# Fitting a helical minibinder to a DUF4174 domain

A histidine sits on a surface loop of the DUF4174 domain-containing protein from Paracoccaceae, amid a patch of prolines and mostly positive side chains. This patch is the target of a helical minibinder of 88 residues. Every structure and every change in binding described here comes from computation, not from experiment.

Target sequence: MKFVTSILFTALCATHVVASDADTIFLDVTPSTDIGAYEWQNRVLVVFANSDRDPRLQDQLAMINEEVEALRERDVVVAIDTNPAMKSKLRTTFRPHGFMILLIGKDGHKALRKPFPWDIREISRTIDKMPMRQQEMRQDN

Starting binder sequence: SEEEREEEERDELMLKAMFEELKGLKKIFGGDMDDEDIKESFESLIYIKKQAPKILKKIKNNPKLKKLLYKVLDLLAKVFELLKKKIA

Here is the predicted structure of the unmutated complex.
């Protein structure tokens, strides 16, 4: 029991795991989260659902988790909002009626809006057509 | 089997989500809609219309899911008619 209940070691491991998980592309969404904070820094993939139990949300999250590096390469951060009662700034701004994904370019442009799950490959293709993305790719050559 | 129970739970959650979404669409049609709102509404309704029959094929022996599906289909028909009037 000392190994499992070693308070100091367990606390350090928990802290280390949390710090390592902070490298994820998922934002910590609050009622005041504002897309404007990411302008000129990140593209934002917003995923709305009316419940965290929505199967469309589950499908979309599975796809995102399989392709995290494709999104990270394109400077994409992901905002998940599953609570309409919160009336977050994201919801008052974009007014989803149910499940919806929304892709915001670095310039604040709404590039993609779908009321059903959408493949990360398709999202990536939309991003790769953006002028700023094309400029980024040219500079990497 | 456990897989069948999990699939039925998923279908129930999907039908409940569809029902709530249709209620939300009905409410939105009472306000101003731009072209993007209209397009998204059609895409949502068409998606629901495509998914509901797939669930119907699976619910032969589940009265709870069957009742929920009928509620979704009834509301879907009403919401389609409202959207058609909105764009006419």
């Amino acid at each position: 029991m000392k190994f499992v209940t070693s308070i100091l070691f367990t606390a350090l491991c928990a802290t280390h795991v949390v710090a390592s998980d902070a490298d994820t592309i998922f934002l910590d969404v609050t009622p005041s989260t504002d897309i404007g904070a990411y302008e000129w820094q990140n593209r934002v993939l917003v995923v709305f659902a009316n419940s965290d139990r929505d199967p469309r949300l589950q499908d979309q999250l599975a796809m995102i988790n399989e392709e995290v590096e494709a999104l990270r390469e394109r400077d994409v951060v992901v905002a998940i909002d599953t609570n309409p009662a919160m009336k977050s700034k994201l919801r008052t701004t974009f007014r989803p009626h149910g499940f919806m994904i929304l892709l915001i370019g670095k310039d604040g442009h709404k590039a993609l809006r779908k009321p059903f799950p959408w493949d990360i490959r398709e999202i990536s293709r939309t991003i790769d057509k953006m002028p700023m993305r094309q400029q980024e790719m040219r500079q990497d050559n | 089997s456990e897989e069948e129970r999990e699939e039925e739970e998923r279908d129930e959650l999907m039908l409940k989500a569809m029902f709530e979404e249709l209620k939300g669409l009905k409410k939105i049609f009472g306000g101003d809609m731009d072209d993007e709102d209209i397009k998204e509404s059609f895409e949502s309704l068409i998606y629901i219309k495509k998914q509901a029959p797939k669930i119907l094929k699976k619910i032969k022996n589940n009265p709870k899911l069957k009742k929920l599906l009928y509620k979704v289909l009834d509301l879907l028909a009403k919401v389609f008619e409202l959207l058609k009037k909105k764009i006419a």

The binder's first helix runs past the target's Arg53, Pro55, Arg56 and His97, while its second lies along the stretch from Arg113 to Pro117. Each mutant is made from, and compared with, the best design so far, called the template.

## The acidic side chains and the histidine loop

The first mutant changes glutamate 21 to alanine, glutamate 36 to isoleucine and glutamate 40 to glutamine. Glu21, in the first helix, forms a salt bridge with the target's Arg56. In the second helix, Glu36 pairs with the target's Lys110 and Arg113, and Glu40 with Arg113. Predicted affinity decreases sharply, and the binder can no longer be placed reliably. Removing so much negative charge opposite a basic surface is the likely cause, though no single edit can be blamed.

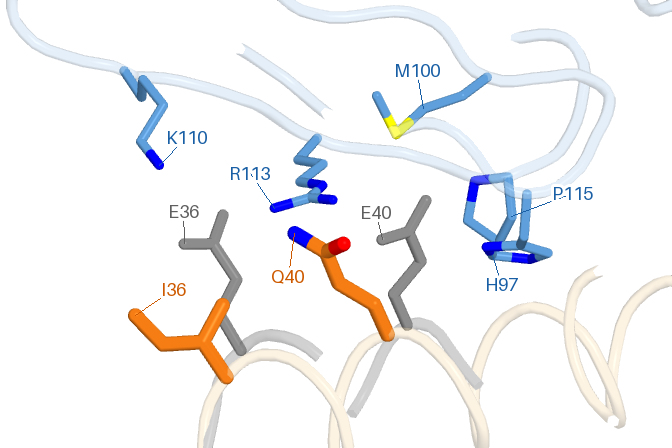
Glutamate 40 to glutamine and glutamate 36 to isoleucine, laid onto the template's pose near His97, Lys110 and Arg113, with old side chains gray, new ones orange and target residues blue. These views use one predicted model apiece and draw its polar contacts as dashes; a bond that most other predictions lack is treated as absent in the text.

Further along the first helix, Leu25 rests against the target's His97. Changing leucine 25 to tyrosine gives a better predicted binder, which becomes the template. Tyr25 touches the same histidine, and its broad ring may cover it more fully. The binder's Glu21 also gains a hydrogen bond to the backbone of the target's Phe99, although it now lies close to the like charge of Asp54.

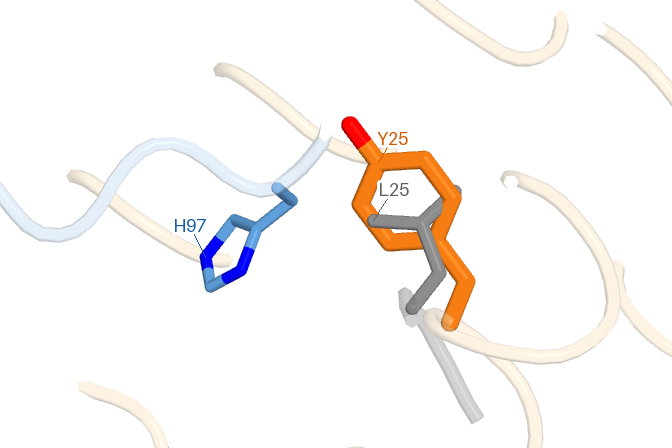
Leucine 25 to tyrosine, beside the target's His97.

## Around Pro55 and Arg56

The binder's Leu13, early in the first helix, lies against the target's Arg53 and Pro55. With leucine 13 changed to asparagine, predicted affinity is essentially unchanged, and the template stands. Asn13 keeps the proline contact but loses the arginine, suggesting that leucine's extra reach contributes little.

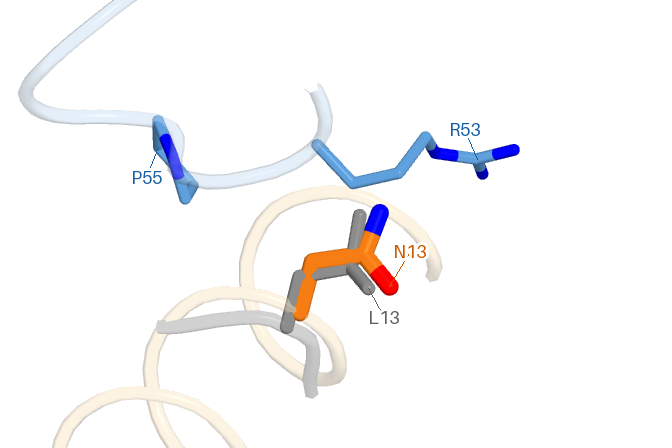
Leucine 13 to asparagine, with the target's Arg53 and Pro55.

Another mutant combines leucine 13 to phenylalanine, glutamate 43 to isoleucine and tyrosine 47 to glutamine. In the second helix, Glu43 pairs with the target's Lys114 and touches Pro115, while Tyr47 meets Arg56 and Phe116. This is a far poorer predicted binder, with no dependable arrangement on the target, and it is dropped. Crowding at 13, the lost charge at 43 and the lost ring at 47 could each contribute.

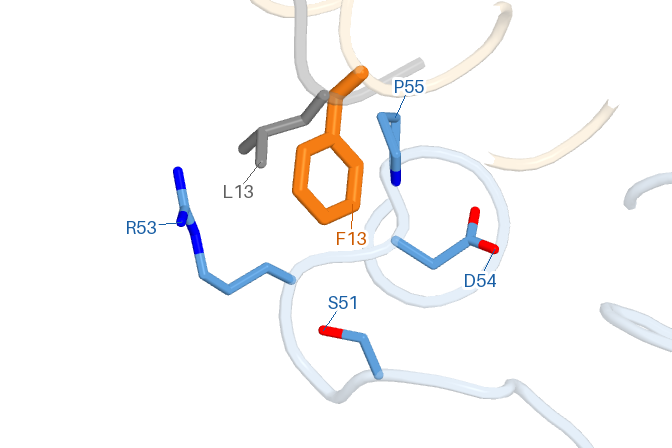
Leucine 13 to phenylalanine, near the target's Arg53, Asp54 and Pro55.

Next come arginine 10 to asparagine, isoleucine 28 to leucine and tyrosine 47 to leucine. The binder's Arg10 lies on the target's Pro55 and pairs with Asp59, Ile28 touches His97, and Tyr47 spans Arg56 and Phe116. Together the edits are predicted to diminish binding greatly, and the template is kept. The modelled complex is too uncertain to read, but asparagine cannot form Arg10's salt bridge and leucine lacks tyrosine's flat face.

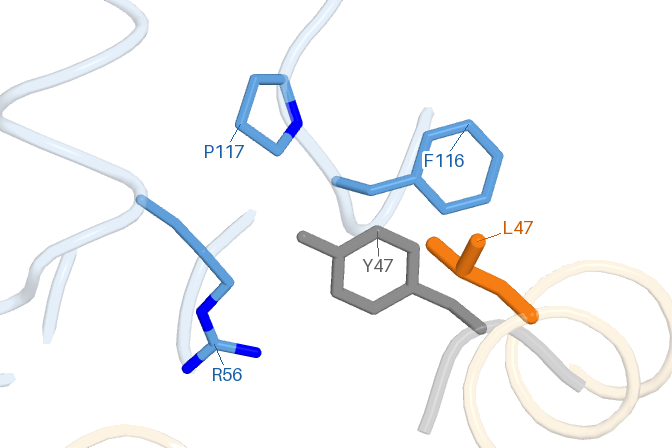
Tyrosine 47 to leucine, among the target's Arg56, Phe116 and Pro117.

## The side chains facing His97

The template's Tyr25 lies against the target's His97. When tyrosine 25 is changed to histidine, predicted affinity decreases, so tyrosine stays. His25 still touches His97, but the binder's Asp37 loses a hydrogen bond to that residue, and Glu21 is no longer close to the target's Asp54. An aromatic ring alone seems insufficient: tyrosine is larger than either leucine or histidine, and its size may be what counts.

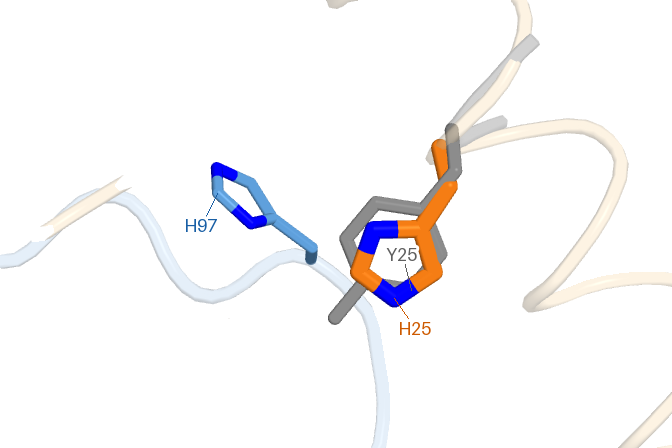
Tyrosine 25 to histidine, next to the target's His97.

One helical turn away, Ile28 also touches His97. Made alone, the edit of isoleucine 28 to leucine is predicted to boost binding, and it enters the template. Leu28 has the same partner, so the contacts do not explain the gain. Leucine branches farther from the backbone and favors helices more, either of which could help. The earlier triple mutant containing this edit therefore probably suffered from its changes at 10 or 47.

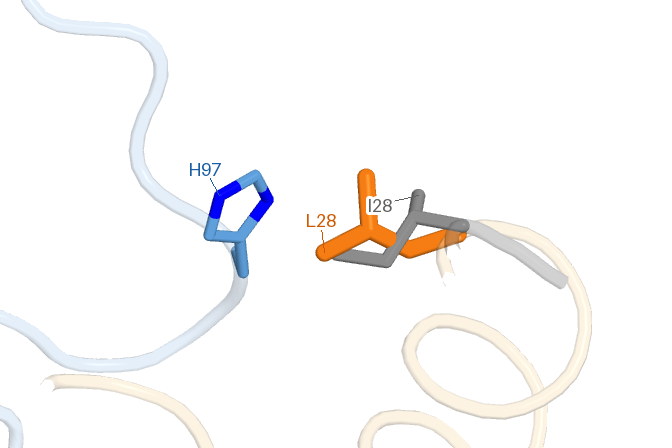
Isoleucine 28 to leucine, against the target's His97.

## Along the second helix and across to Arg56

The following mutant carries glutamate 21 to leucine, glutamate 36 to aspartate and tyrosine 47 to histidine. Glu21 engages the target's Arg56 and the Phe99 backbone, Glu36 pairs with Lys110 and Arg113, and Tyr47 now touches Pro117 as well as Arg56 and Phe116. Predicted affinity decreases steeply, no convincing binding position emerges, and the edits are discarded. Leucine can make neither of Glu21's polar interactions, while the other replacements shorten the binder's reach. Their separate costs are unknown.

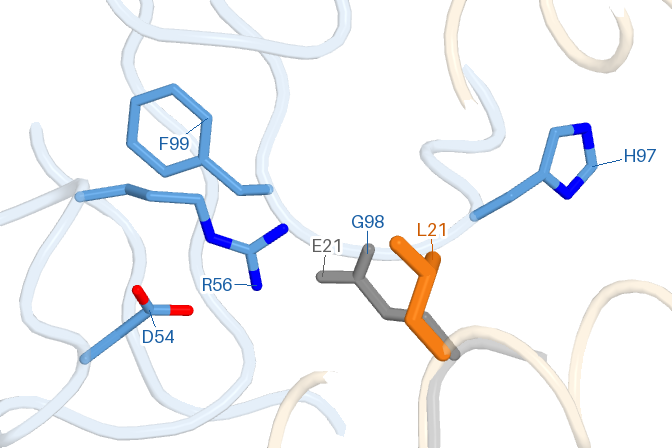
Glutamate 21 to leucine, laid onto the template's pose near the target's Asp54, Arg56, Gly98 and Phe99.

The binder's Ser44 sits against the target's Pro115. Changing serine 44 to alanine leaves predicted binding about level, and the edit is not adopted. Ala44 makes the same contact, so the serine hydroxyl appears dispensable.

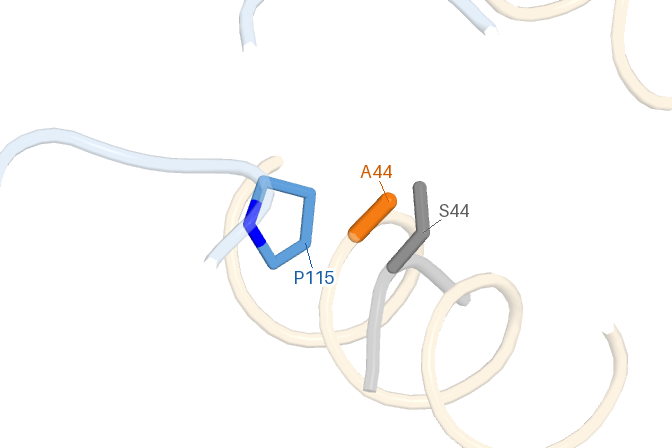
Serine 44 to alanine, facing the target's Pro115.

Arginine 10 to histidine is then tried with glutamate 43 to methionine and tyrosine 47 to aspartate. The old residues supply salt bridges to the target's Asp59 and Lys114 and, at 47, contact with Arg56, Phe116 and Pro117. The result is a much poorer predicted binder, and the template remains. His10 still touches Pro55 and Met43 still touches Pro115, but their salt bridges are gone, and Asp47 reaches only Phe116. The combined loss of charge pairing and packing plausibly explains the drop.

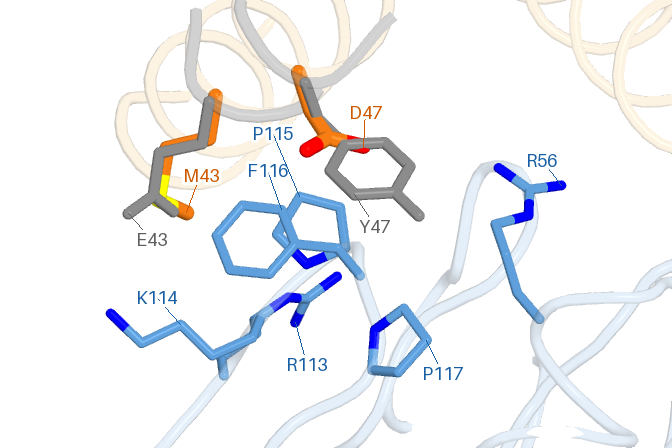
Glutamate 43 to methionine and tyrosine 47 to aspartate, with the target's Arg56 and the stretch from Arg113 to Pro117.

Across the interface, the first helix lays Met14 on the target's Pro55 and Arg56. Changing methionine 14 to tyrosine is predicted to diminish binding, so methionine is retained. Tyr14 touches only Arg56, and the binder's Tyr47 loses its own contact with that arginine. A rigid ring may disturb a space that flexible methionine shares easily with its neighbors.

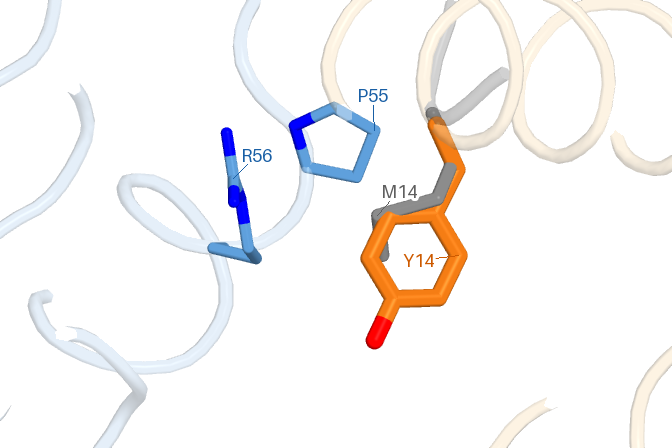
Methionine 14 to tyrosine, beside the target's Pro55 and Arg56.

Early in the second helix, Glu36 pairs with the target's Lys110 and Arg113. On changing glutamate 36 to arginine, predicted affinity decreases, and the mutant is set aside. The salt bridges disappear and Arg36 sits close to Arg113, so attraction has probably given way to repulsion.

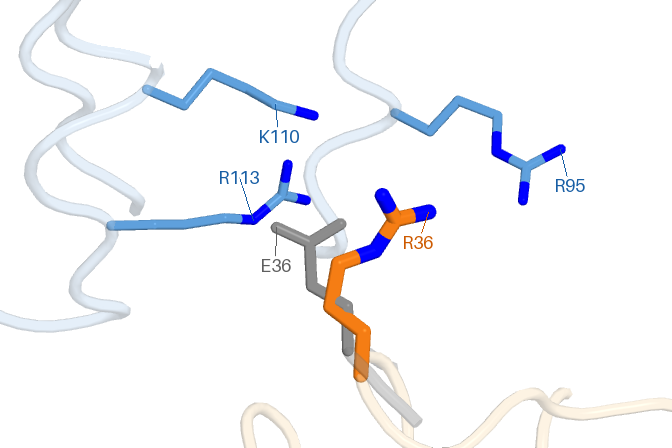
Glutamate 36 to arginine, near the target's Arg95, Lys110 and Arg113.

## The margins and the charged contacts

A further mutant changes methionine 18 to phenylalanine and glycine 24 to serine in the first helix, and aspartate 74 to glycine in the third. None of the old residues touches the target consistently. Predicted affinity increases, and all three edits pass into the template. Phe18 now lies against the target's Arg56, and Ser24 touches and hydrogen bonds to His97, while the binder's Asp37 gives up its bond to that histidine. Gly74 makes no lasting contact. Aromatic rings pair well with arginine and a hydroxyl suits histidine, but the gain cannot be assigned to any one edit.

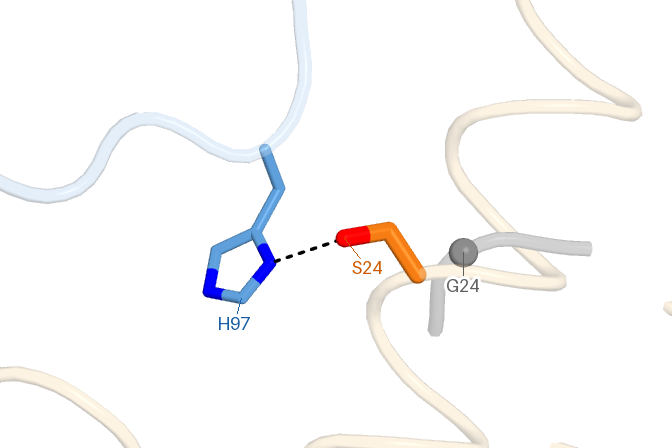
Glycine 24 to serine, alongside the target's His97.

Glutamate 9 to alanine, glutamate 21 to lysine and glutamate 40 to glutamine are tested together. These binder glutamates pair with the target's Arg53, Arg56 and Arg113, respectively. The mutant is a far poorer predicted binder, without a trustworthy placement, and is not carried forward. It removes acidic partners along the site and would bring a positive lysine toward Arg56, which probably spoils the charge match.

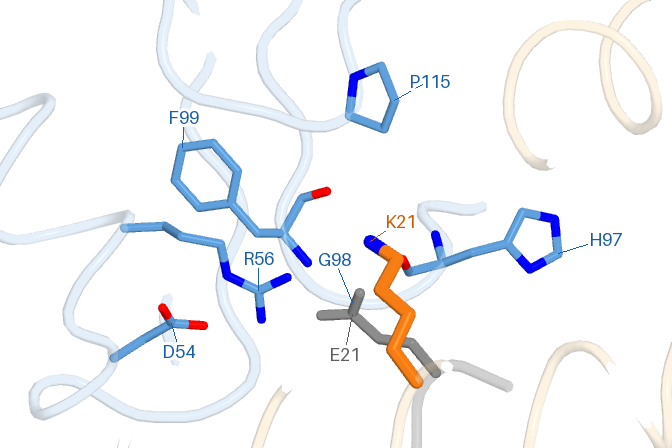
Glutamate 21 to lysine, near the target's Asp54, Arg56, Gly98 and Phe99.

The binder's Glu43 pairs with the target's Lys114 and leans on Pro115. Changing glutamate 43 to glutamine makes no appreciable difference to predicted affinity, and the template is unchanged. Gln43 keeps the packing without the salt bridge. That bridge seems to be worth little, which shifts suspicion toward the other edits in the triple mutants that altered this position.

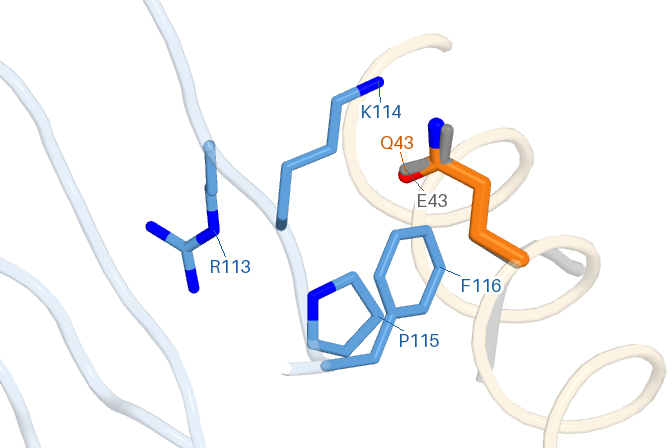
Glutamate 43 to glutamine, with the target's Arg113, Lys114, Pro115 and Phe116.

Serine 44 to alanine is tried again in the current template, where Ser44 still touches the target's Pro115. Predicted binding holds steady, and serine stays. Alanine again preserves the contact, so either small residue appears to serve.

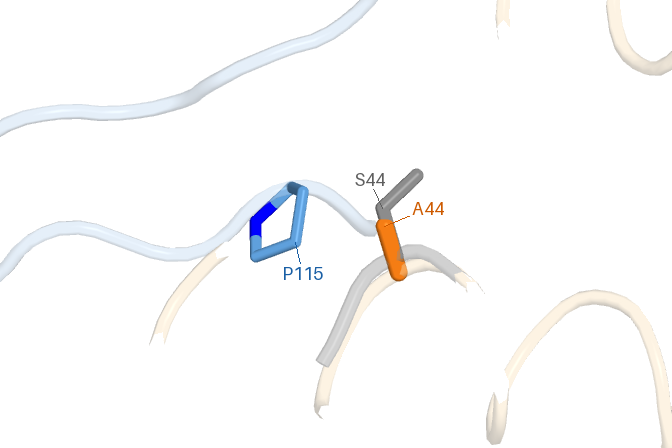
Serine 44 to alanine in the current template, against the target's Pro115.

In the first helix, Glu21 pairs with the target's Arg56, touches Gly98 and bonds to the Phe99 backbone, close to Asp54. Changing glutamate 21 to aspartate yields a comparable predicted binder, and the edit is not kept. Asp21 preserves the favorable contacts and avoids Asp54. Meanwhile the binder's Ser24 trades its packing and hydrogen bond with His97 for a bond to that residue's backbone, and Asp37 regains its bond to the histidine. The carboxylate seems to matter more than the length of the side chain bearing it.

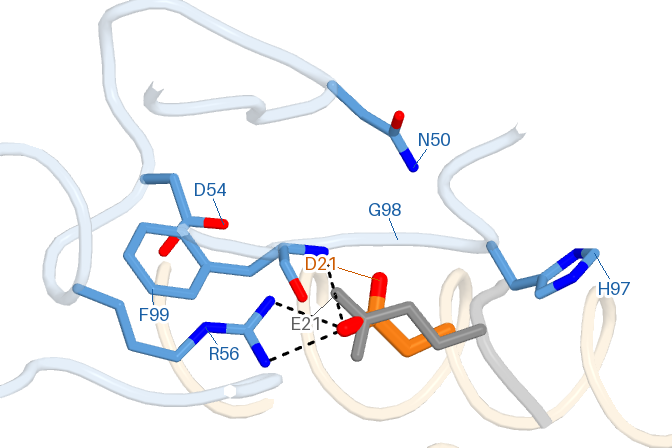
Glutamate 21 to aspartate, among the target's Asp54, Arg56, Gly98 and Phe99.

## The assembled interface

The best design carries leucine 25 to tyrosine, isoleucine 28 to leucine, methionine 18 to phenylalanine, glycine 24 to serine and aspartate 74 to glycine. It is a far better predicted binder than the starting design, and its interface is modelled with confidence.

Final binder sequence: SEEEREEEERDELMLKAFFEELKSYKKLFGGDMDDEDIKESFESLIYIKKQAPKILKKIKNNPKLKKLLYKVLGLLAKVFELLKKKIA

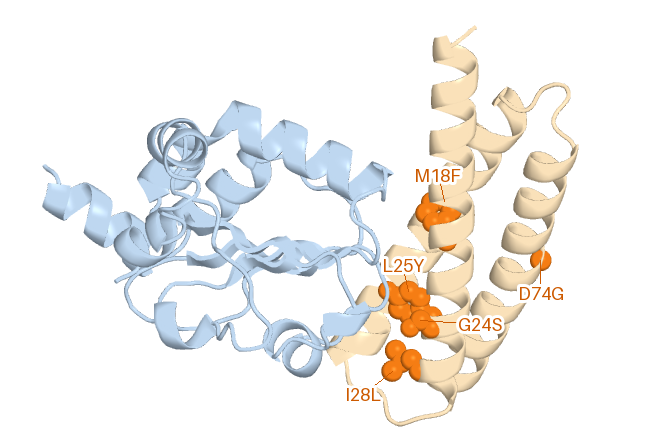
The final complex, with the target pale blue, the binder pale orange and side chains that differ from the start shown as orange spheres.

## What the site asks of a binder

Around the target's His97, the predictions favor tyrosine at binder position 25 and leucine at 28, each supported by a single edit. Around Arg56, they favor flexible methionine at 14 and either acid at 21. Serine at 24 and phenylalanine at 18 add contacts to these same target residues, though their benefit is predicted only as part of a group.

Tyr47, the acids at 9 and 40, and Arg10 opposite the target's Asp59 also seem worth keeping. Every mutant that replaced them is a much poorer predicted binder, but each carried other edits too. There is more freedom against the target's prolines, where position 13 accepts asparagine, 43 glutamine and 44 alanine.

The predictions argue against histidine at 25, tyrosine at 14, arginine at 36 facing the target's Arg113, and removing several acidic side chains at once. They favor a binder that packs closely around His97 and Arg56 and meets the target's arginines with negative charge.